# A nanobody against an MmcQ/YjbR family protein

The target was an MmcQ/YjbR family DNA-binding protein from a Chloroflexota bacterium, and the binder was a nanobody of 113 residues.

Target sequence: MPEFTHDPEMEPVLDNLMAGMPHVTKGKMFGYPGYKVNGKLAVGLFDVGLTAKVGAEKAQEVIGQPGVQAFEPMPGRVWKDWVHIVEDNLDDYAKHRALYEFAVQYVAENG

Starting binder sequence: DVQLQASGGGSVQAGGSLRLSCVASQNISDFKFIGWYRQVPGSQRERVALITKRRIIIAGSVEGRFTISRDNAKNSIYLQMNNLKPEDSAVYYCRAVKNDVYWGQGTQVTVSS

Computed backbone of the complex, before any changes:
Amino acid sequence: MPEFTHDPEMEPVLDNLMAGMPHVTKGKMFGYPGYKVNGKLAVGLFDVGLTAKVGAEKAQEVIGQPGVQAFEPMPGRVWKDWVHIVEDNLDDYAKHRALYEFAVQYVAENG
Amino acid sequence: DVQLQASGGGSVQAGGSLRLSCVASQNISDFKFIGWYRQVPGSQRERVALITKRRIIIAGSVEGRFTISRDNAKNSIYLQMNNLKPEDSAVYYCRAVKNDVYWGQGTQVTVSS
């Protein structure tokens, strides 16, 4: 896979957000930290923020809300099932808790 | 190790401008992330502006007023701060990520009304 990068400051943020989440295990995807359900990544680190697999319908619904963007890991290559979450302040990632919970549920049901 | 030296802080009146500089001890073209953070005493540091491999990110609170740039030949990044407001008063730190995370010492910006 092409270069995936992540900001190390986000790992404690992700760990804290997922600490109460049932049925997840911390792992890696392409060498980067993330949380998996049934061996499949649901929420992970990407670039300056987080990715979450929510499915194409939910992604289309929420993309454009503050802090929620299309996930385009490579130029011109949008991954339709995923969103990229980016916030200026680390405390604001908690605002998207419902989306992280949705992602865990989505991956549990579709994986 | 990467060392980062931030400078350019000072006191200005609201509406004024400042330009912060950060000089790295190593070649900055290989950094994954490099940019500016600020901290008011008693608060957590907040990201102000960042250059990544993919894009430039500017915090919403300073969008349209602050610009980040870099000069690879001088191993430097800059933060041009225009139309400064009292709420911009903080210690400004440069931060870089290569193998590890590196922070500069910080430079004080004080904006009086």

Nothing here was measured; every structure and outcome was computed. Residues are numbered sequentially along each chain, not by an antibody scheme.

The site was acidic and consisted mostly of loops. It brought together target residues T5 to E9, F46 to V48, and V86 to D88, with P8, F46 and V48 offering nonpolar surface among the charges.

In the starting binder, F33 of CDR1 lay across the first two stretches. CDR2 presented R54, R55 and I57 to the region around target D47, and A59 to target D88. In CDR3, R95 paired with target D7, while V97 and V101 rested on target P8. Framework residues Y37, R47 and G60 made hydrogen bonds to the target's E9, E87 backbone and D88, respectively.

Each variant was built from, and compared with, the best design so far, called the template.

## F to M at position 33

The binder's F33, which lay against target H6, D7, D47 and V48, was replaced by methionine. Predicted affinity decreased sharply relative to the template.

The variant could not be placed reliably on the target. The starting interface may have depended on the rigid ring for support, but no contacts were available to confirm this.

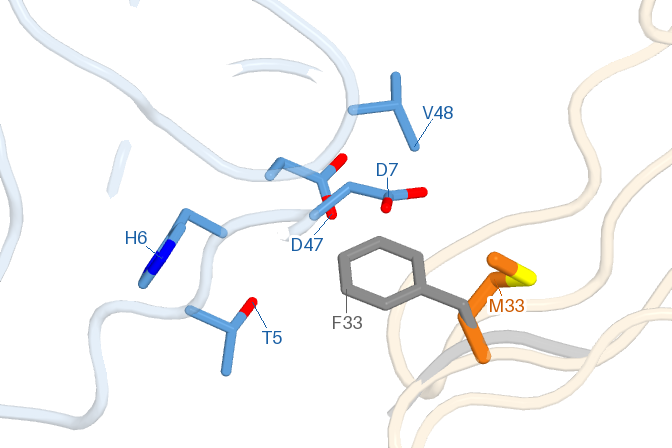
F (gray) to M (orange) at position 33, laid onto the template's pose, with target T5, H6, D7, D47 and V48 in blue. Dashes in these pictures mark polar contacts in a single prediction; some don't hold up in repeat predictions, and the text doesn't count them.

## R to N at position 54

In CDR2, R54 rested on target F46 and D47 and hydrogen-bonded to the backbone of target E72 and P73. When asparagine took its place, predicted affinity fell.

No dependable binding geometry emerged. Asparagine was probably too short to reach that backbone and too polar to replace the packing of arginine's hydrocarbon stem.

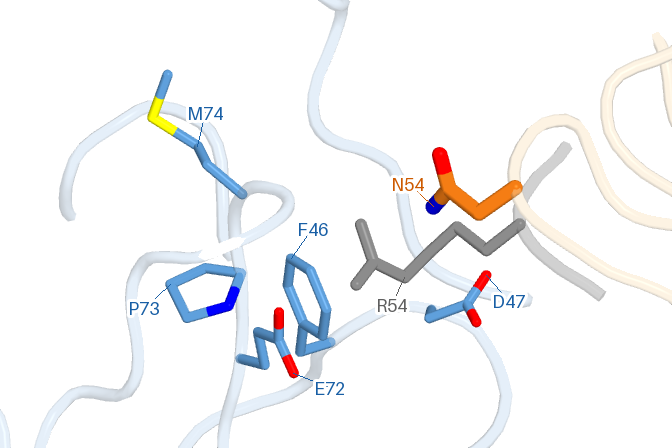
R to N at position 54, with target F46, D47, E72 and P73.

## R to I at position 54

The same arginine, reaching from target F46 and D47 to E72 and P73, was replaced by isoleucine. The verdict was greatly improved predicted binding, and this variant became the template.

I54 gave up the backbone hydrogen bonds but stayed against F46 and D47. Binder T52 now touched and hydrogen-bonded to target D47, and binder K32 met target T5. A compact hydrophobic side chain seemingly suited the surface at F46 and let its neighbors settle closer.

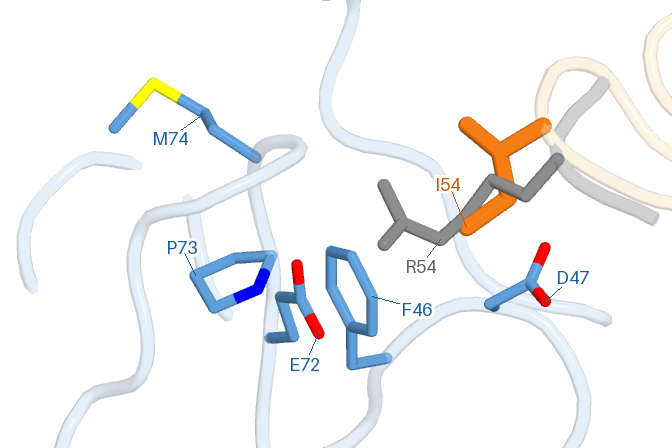
R to I at position 54, with target F46, D47, E72 and P73.

## K to R at position 53 and V to A at position 101

Binder K53 only grazed target E3, whereas V101 sat on target P8. With arginine and alanine in their respective places, predicted binding was far down against the template.

R53 formed a salt bridge with E3, but A101 had no lasting contact with the target. Lost packing on the proline may have outweighed the new charge pair, although this variant alone could not separate the replacements.

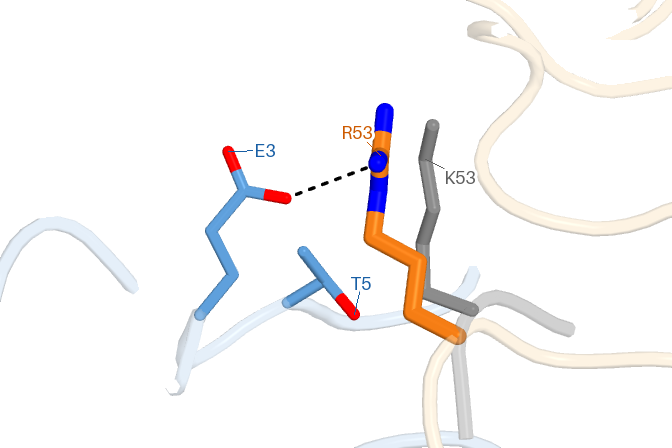
K to R at position 53, with target E3 and T5.

## T to V at position 52 and V to A at position 97

Binder T52 touched and hydrogen-bonded to target D47, and V97 lay on target P8. Under their replacement by valine and alanine, modelled binding was much worse.

A97 still reached P8, but V52 only brushed target D47 and V48, and binder K32 and I54 lost their packing. New contacts from binder F33, Q44 and R47 to target P8, D91 and V48 suggested a shifted pose. Valine resembles threonine without its hydroxyl, making the missing hydrogen bond a plausible cause, though neither replacement was tested alone.

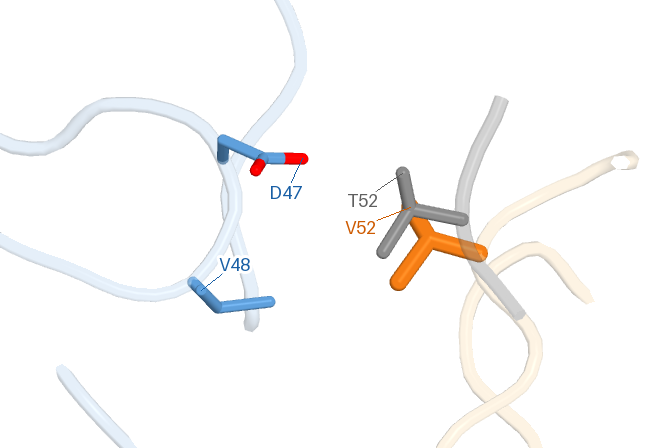
T to V at position 52, with target D47 and V48.

## F to M at position 33, alongside I54

Methionine again replaced binder F33, which still covered target H6, D7, D47 and V48. Predicted affinity roughly matched that of the template, which was retained.

M33 kept H6, D7 and D47 but lost V48. A replacement that had been costly in the starting design was now tolerated, perhaps because the contacts that came with I54 steadied the interface.

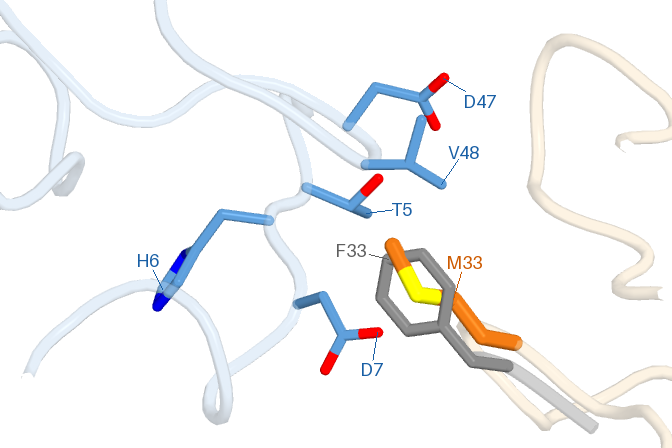
F to M at position 33, with target T5, H6, D7, D47 and V48.

## K to R at position 53

Binder K53 made only glancing contact with target E3. When arginine alone was put there, predicted affinity held about level, and the template stayed.

R53 merely skimmed target T5, with no salt bridge to E3. The position appeared peripheral, which pointed to alanine at 101 as the likelier source of the earlier paired loss.

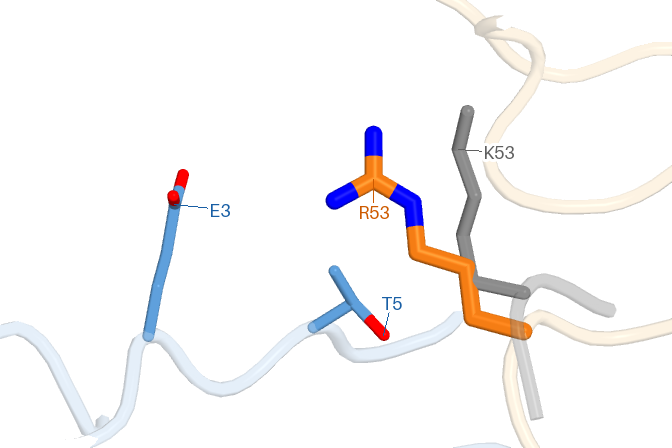
K to R at position 53, with target E3 and T5.

## F to L at position 33 and T to K at position 52

Both binder residues touched target D47, T52 with a hydrogen bond and F33 while also covering H6, D7 and V48. The verdict on leucine at 33 with lysine at 52 was greatly reduced predicted binding.

The complex had no trustworthy arrangement. Lysine's charge complements aspartate, but its length may not have fitted the space threonine occupied. The branched leucine could also have contributed.

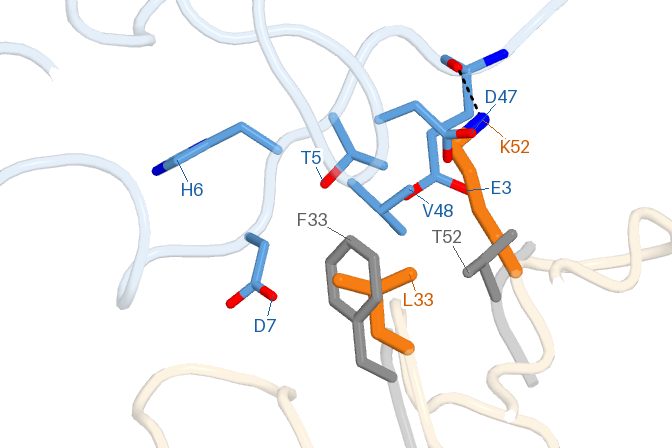
T to K at position 52 and F to L at position 33, with target E3, H6, D7, D47 and V48.

## F to E at position 33 and I to V at position 57

Binder F33 and I57 shared target V48, and the ring also met H6, D7 and D47. With glutamate at 33 and valine at 57, computed binding was far below the template's.

The binder's placement was uncertain. A carboxylate between two target aspartates would probably be repelled, and a shorter residue at 57 might pack less well, but their shares of the loss were unknown.

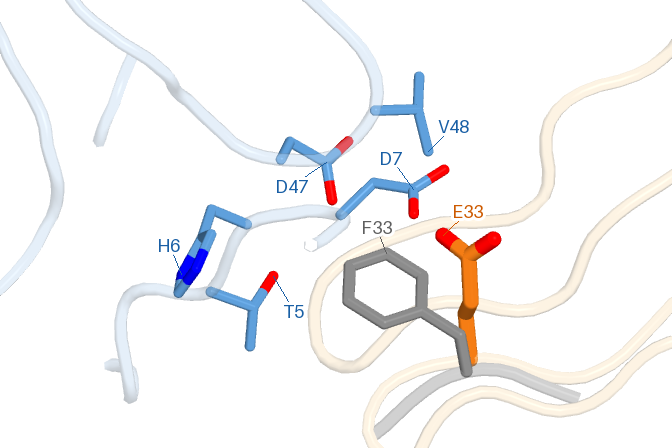
F to E at position 33, with target H6, D7, D47 and V48.

## A to Q at position 59 and V to W at position 101

In the template, A59 scarcely reached target D88, and V101 rested on target P8. Under the change to glutamine and tryptophan, predicted binding was much worse.

Q59 remained marginal, while W101 covered target P8 and E9. Binder R95 gained a salt bridge to E9, and Q44 engaged target D91. However, binder Y37 and R47 lost their hydrogen bonds to target E9 and E87, and K32 left target T5. The larger side chains may have displaced the binder, trading existing contacts for less useful ones.

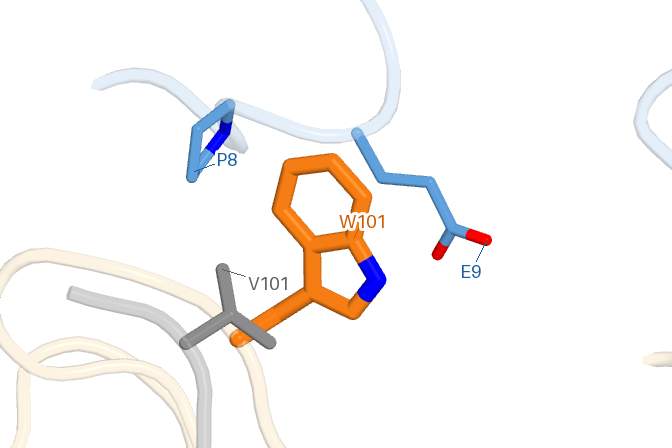
V to W at position 101, with target P8 and E9.

## T to H at position 52

Histidine replaced binder T52, the hydrogen-bond partner of target D47. Predicted affinity decreased steeply relative to the template.

No reliable pose was found. Histidine can also donate a hydrogen bond, but its ring probably could not do so from threonine's close position.

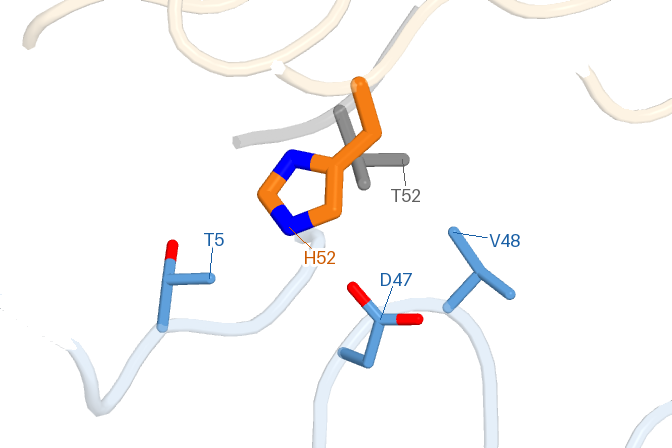
T to H at position 52, with target T5, D47 and V48.

## T to R at position 52

Binder T52, seated against target D47, was next exchanged for arginine. When this residue went in, predicted affinity fell a long way.

The modelled complex was too uncertain to show any salt bridge. Together with the histidine variant, this suggested that fit mattered more at 52 than a charge opposite to the target's.

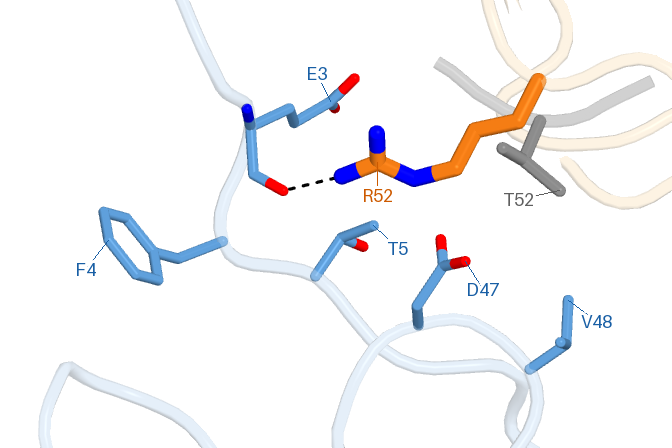
T to R at position 52, with target E3, F4, T5, D47 and V48.

## F to N at position 33 and R to V at position 95

Binder R95 formed a salt bridge with target D7, which F33 also touched along with H6, D47 and V48. The verdict on asparagine at 33 with valine at 95 was severely reduced predicted binding.

The variant found no well-defined position on the target. It had given up both a broad packing surface and the charge partner of D7, and either loss might have been responsible.

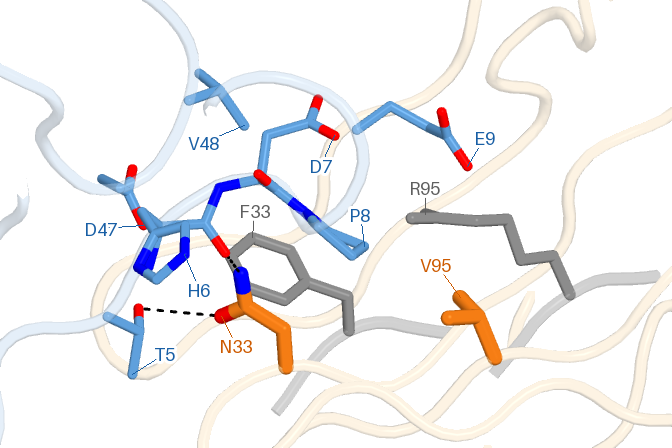
F to N at position 33 and R to V at position 95, with target H6, D7, E9, D47 and V48.

## R to G at position 55

In CDR2, R55 made a salt bridge with target D47. With glycine there, predicted binding was up on the template, and the replacement was carried forward.

G55 had no persistent target contact, so the contacts did not explain the gain. Glycine may have eased the turn of the loop, and an exposed salt bridge may have been worth little when binder T52 already engaged D47.

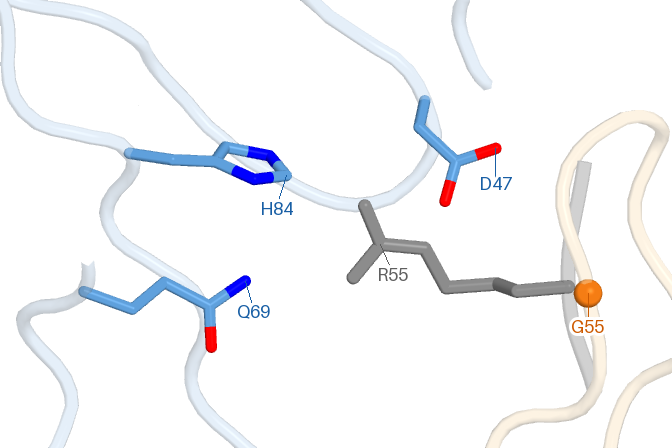
R to G at position 55, with target D47, Q69 and H84.

## F to K at position 33

In the new template, F33 still lay over target H6, D7, D47 and V48. Under its replacement by lysine, modelled binding was far worse.

No convincing complex resulted. Despite the nearby aspartates, the position seemed to need nonpolar packing, and burying a charged amine probably cost more than the attraction returned.

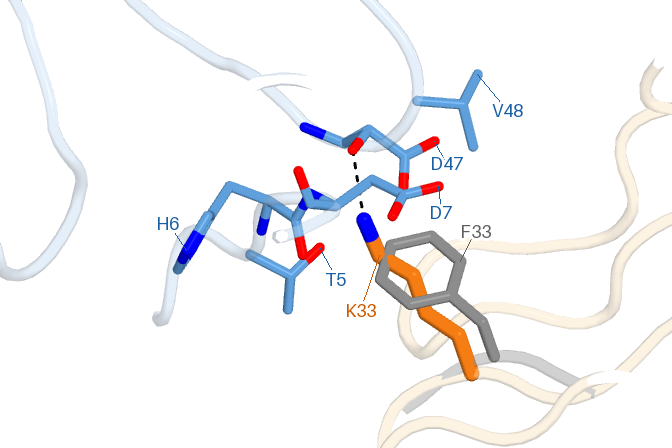
F to K at position 33, with target H6, D7, D47 and V48.

## I to P at position 57

Proline replaced binder I57, which leaned on target V48. Predicted affinity decreased greatly relative to the template.

The variant's contacts could not be assigned with confidence. Proline restricts the backbone and lacks an amide hydrogen, so it may have distorted CDR2 as well as reducing contact with V48.

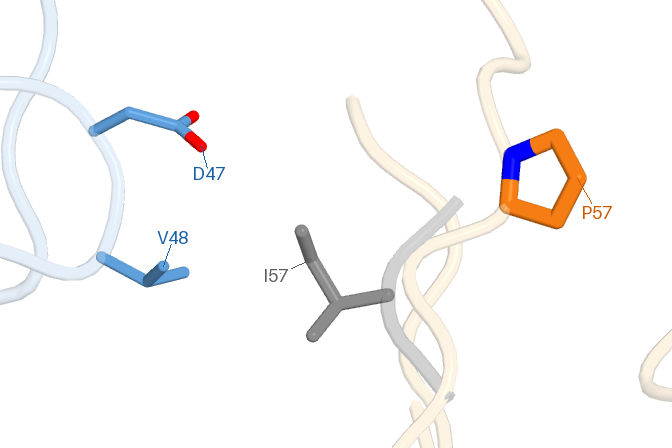
I to P at position 57, laid onto the template's pose, with target D47 and V48.

## I to T at position 54

Binder I54 lay against target F46 and D47. When threonine was put in, predicted affinity fell sharply.

T54 made no sustained target contact, and binder T52 lost its hydrogen bond to D47. As with asparagine, a small polar residue served poorly here, supporting the inference that hydrophobic packing at 54 helped to position T52.

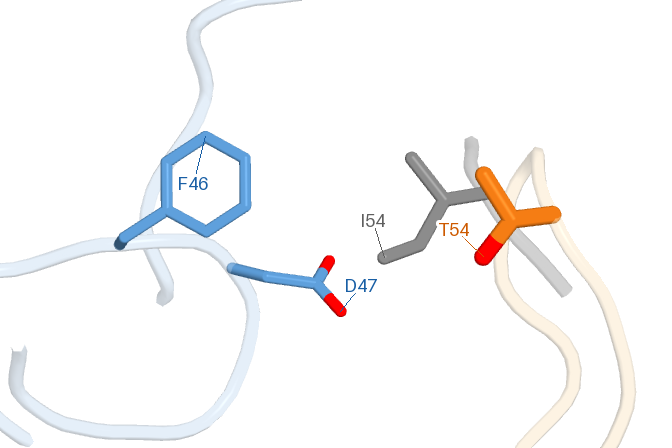
I to T at position 54, with target F46 and D47.

## V to G at position 101

Binder V101 sat on the ring of target P8. The verdict on glycine in its place was greatly reduced predicted binding.

The binding geometry became uncertain. Glycine removed the packing side chain and may have loosened CDR3, in line with the suspected cost of alanine at this position.

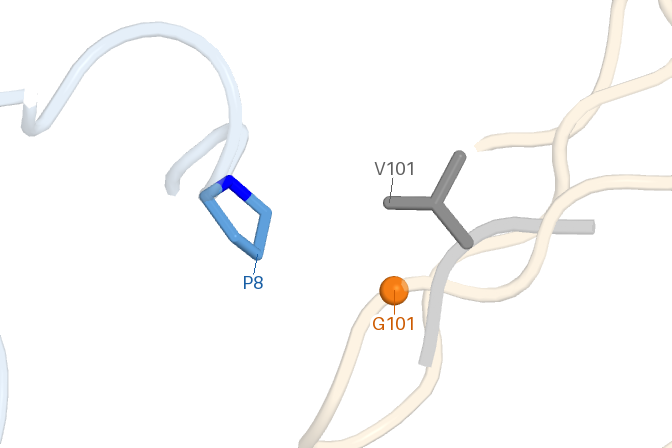
V to G at position 101, with target P8.

## F to L at position 31 and F to M at position 33

In CDR1, F31 had no regular target contact, while F33 covered target H6, D7, D47 and V48. With leucine at 31 and methionine at 33, predicted binding was up, and the variant became the template.

L31 likewise made no stable contact, and M33 retained H6, D7 and D47 without V48, leaving the gain unexplained by contacts. Leucine might have helped the loop accommodate methionine. It was never tested alone, however, and methionine's neutral result came from an earlier template, so the credit belonged to the pair.

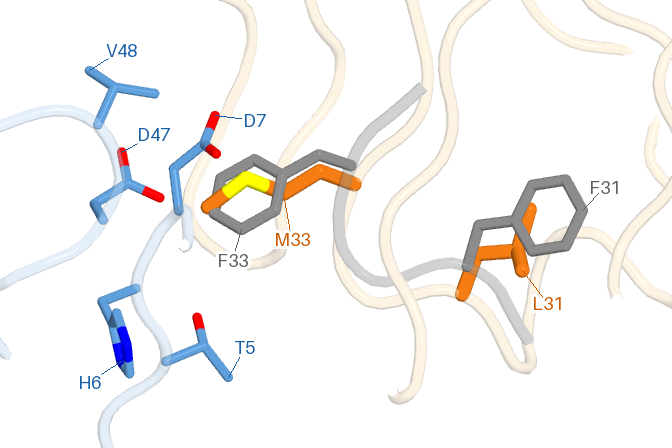
F to M at position 33 and F to L at position 31, with target T5, H6, D7, D47 and V48.

## The resulting design

This last template was the best overall, with a confidently modelled interface and far better predicted binding than the start. It carried F to L at position 31, F to M at position 33, R to I at position 54 and R to G at position 55.

Final binder sequence: DVQLQASGGGSVQAGGSLRLSCVASQNISDLKMIGWYRQVPGSQRERVALITKIGIIIAGSVEGRFTISRDNAKNSIYLQMNNLKPEDSAVYYCRAVKNDVYWGQGTQVTVSS

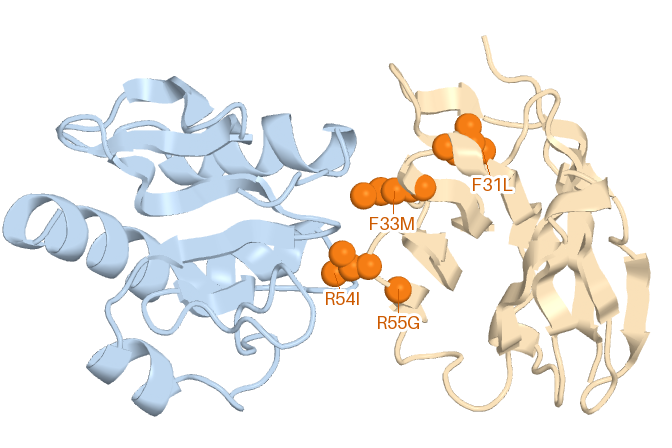
The final complex, with the target pale blue, the binder pale orange and the side chains that differ from the start as orange spheres.

## What the target wanted from a binder

The predictions favored close nonpolar packing around a few well-placed polar groups. At the center, that meant hydrophobic I54 against target F46, the small hydroxyl-bearing T52 on target D47, and methionine or phenylalanine at 33 over target H6, D7 and D47. Methionine was tolerated only in designs that already had I54. Away from direct contact, the predictions favored glycine at 55, and leucine at 31 together with M33.

The favored designs also kept aliphatic I57 on target V48, and V97 and V101 on target P8. They retained binder R95 paired with target D7, and the framework links from Y37 to target E9, R47 to target E87 and D88, and G60 to target D88, although these polar contacts were not tested singly.

The predictions disfavored charged or polar residues at 33, bulky ones at 52, small polar ones at 54, proline at 57, and much smaller or larger ones at 101, with some of this evidence coming from paired replacements. Acidic as the site was, no variant that added positive charge improved predicted binding, and two of the gains came from replacing an arginine.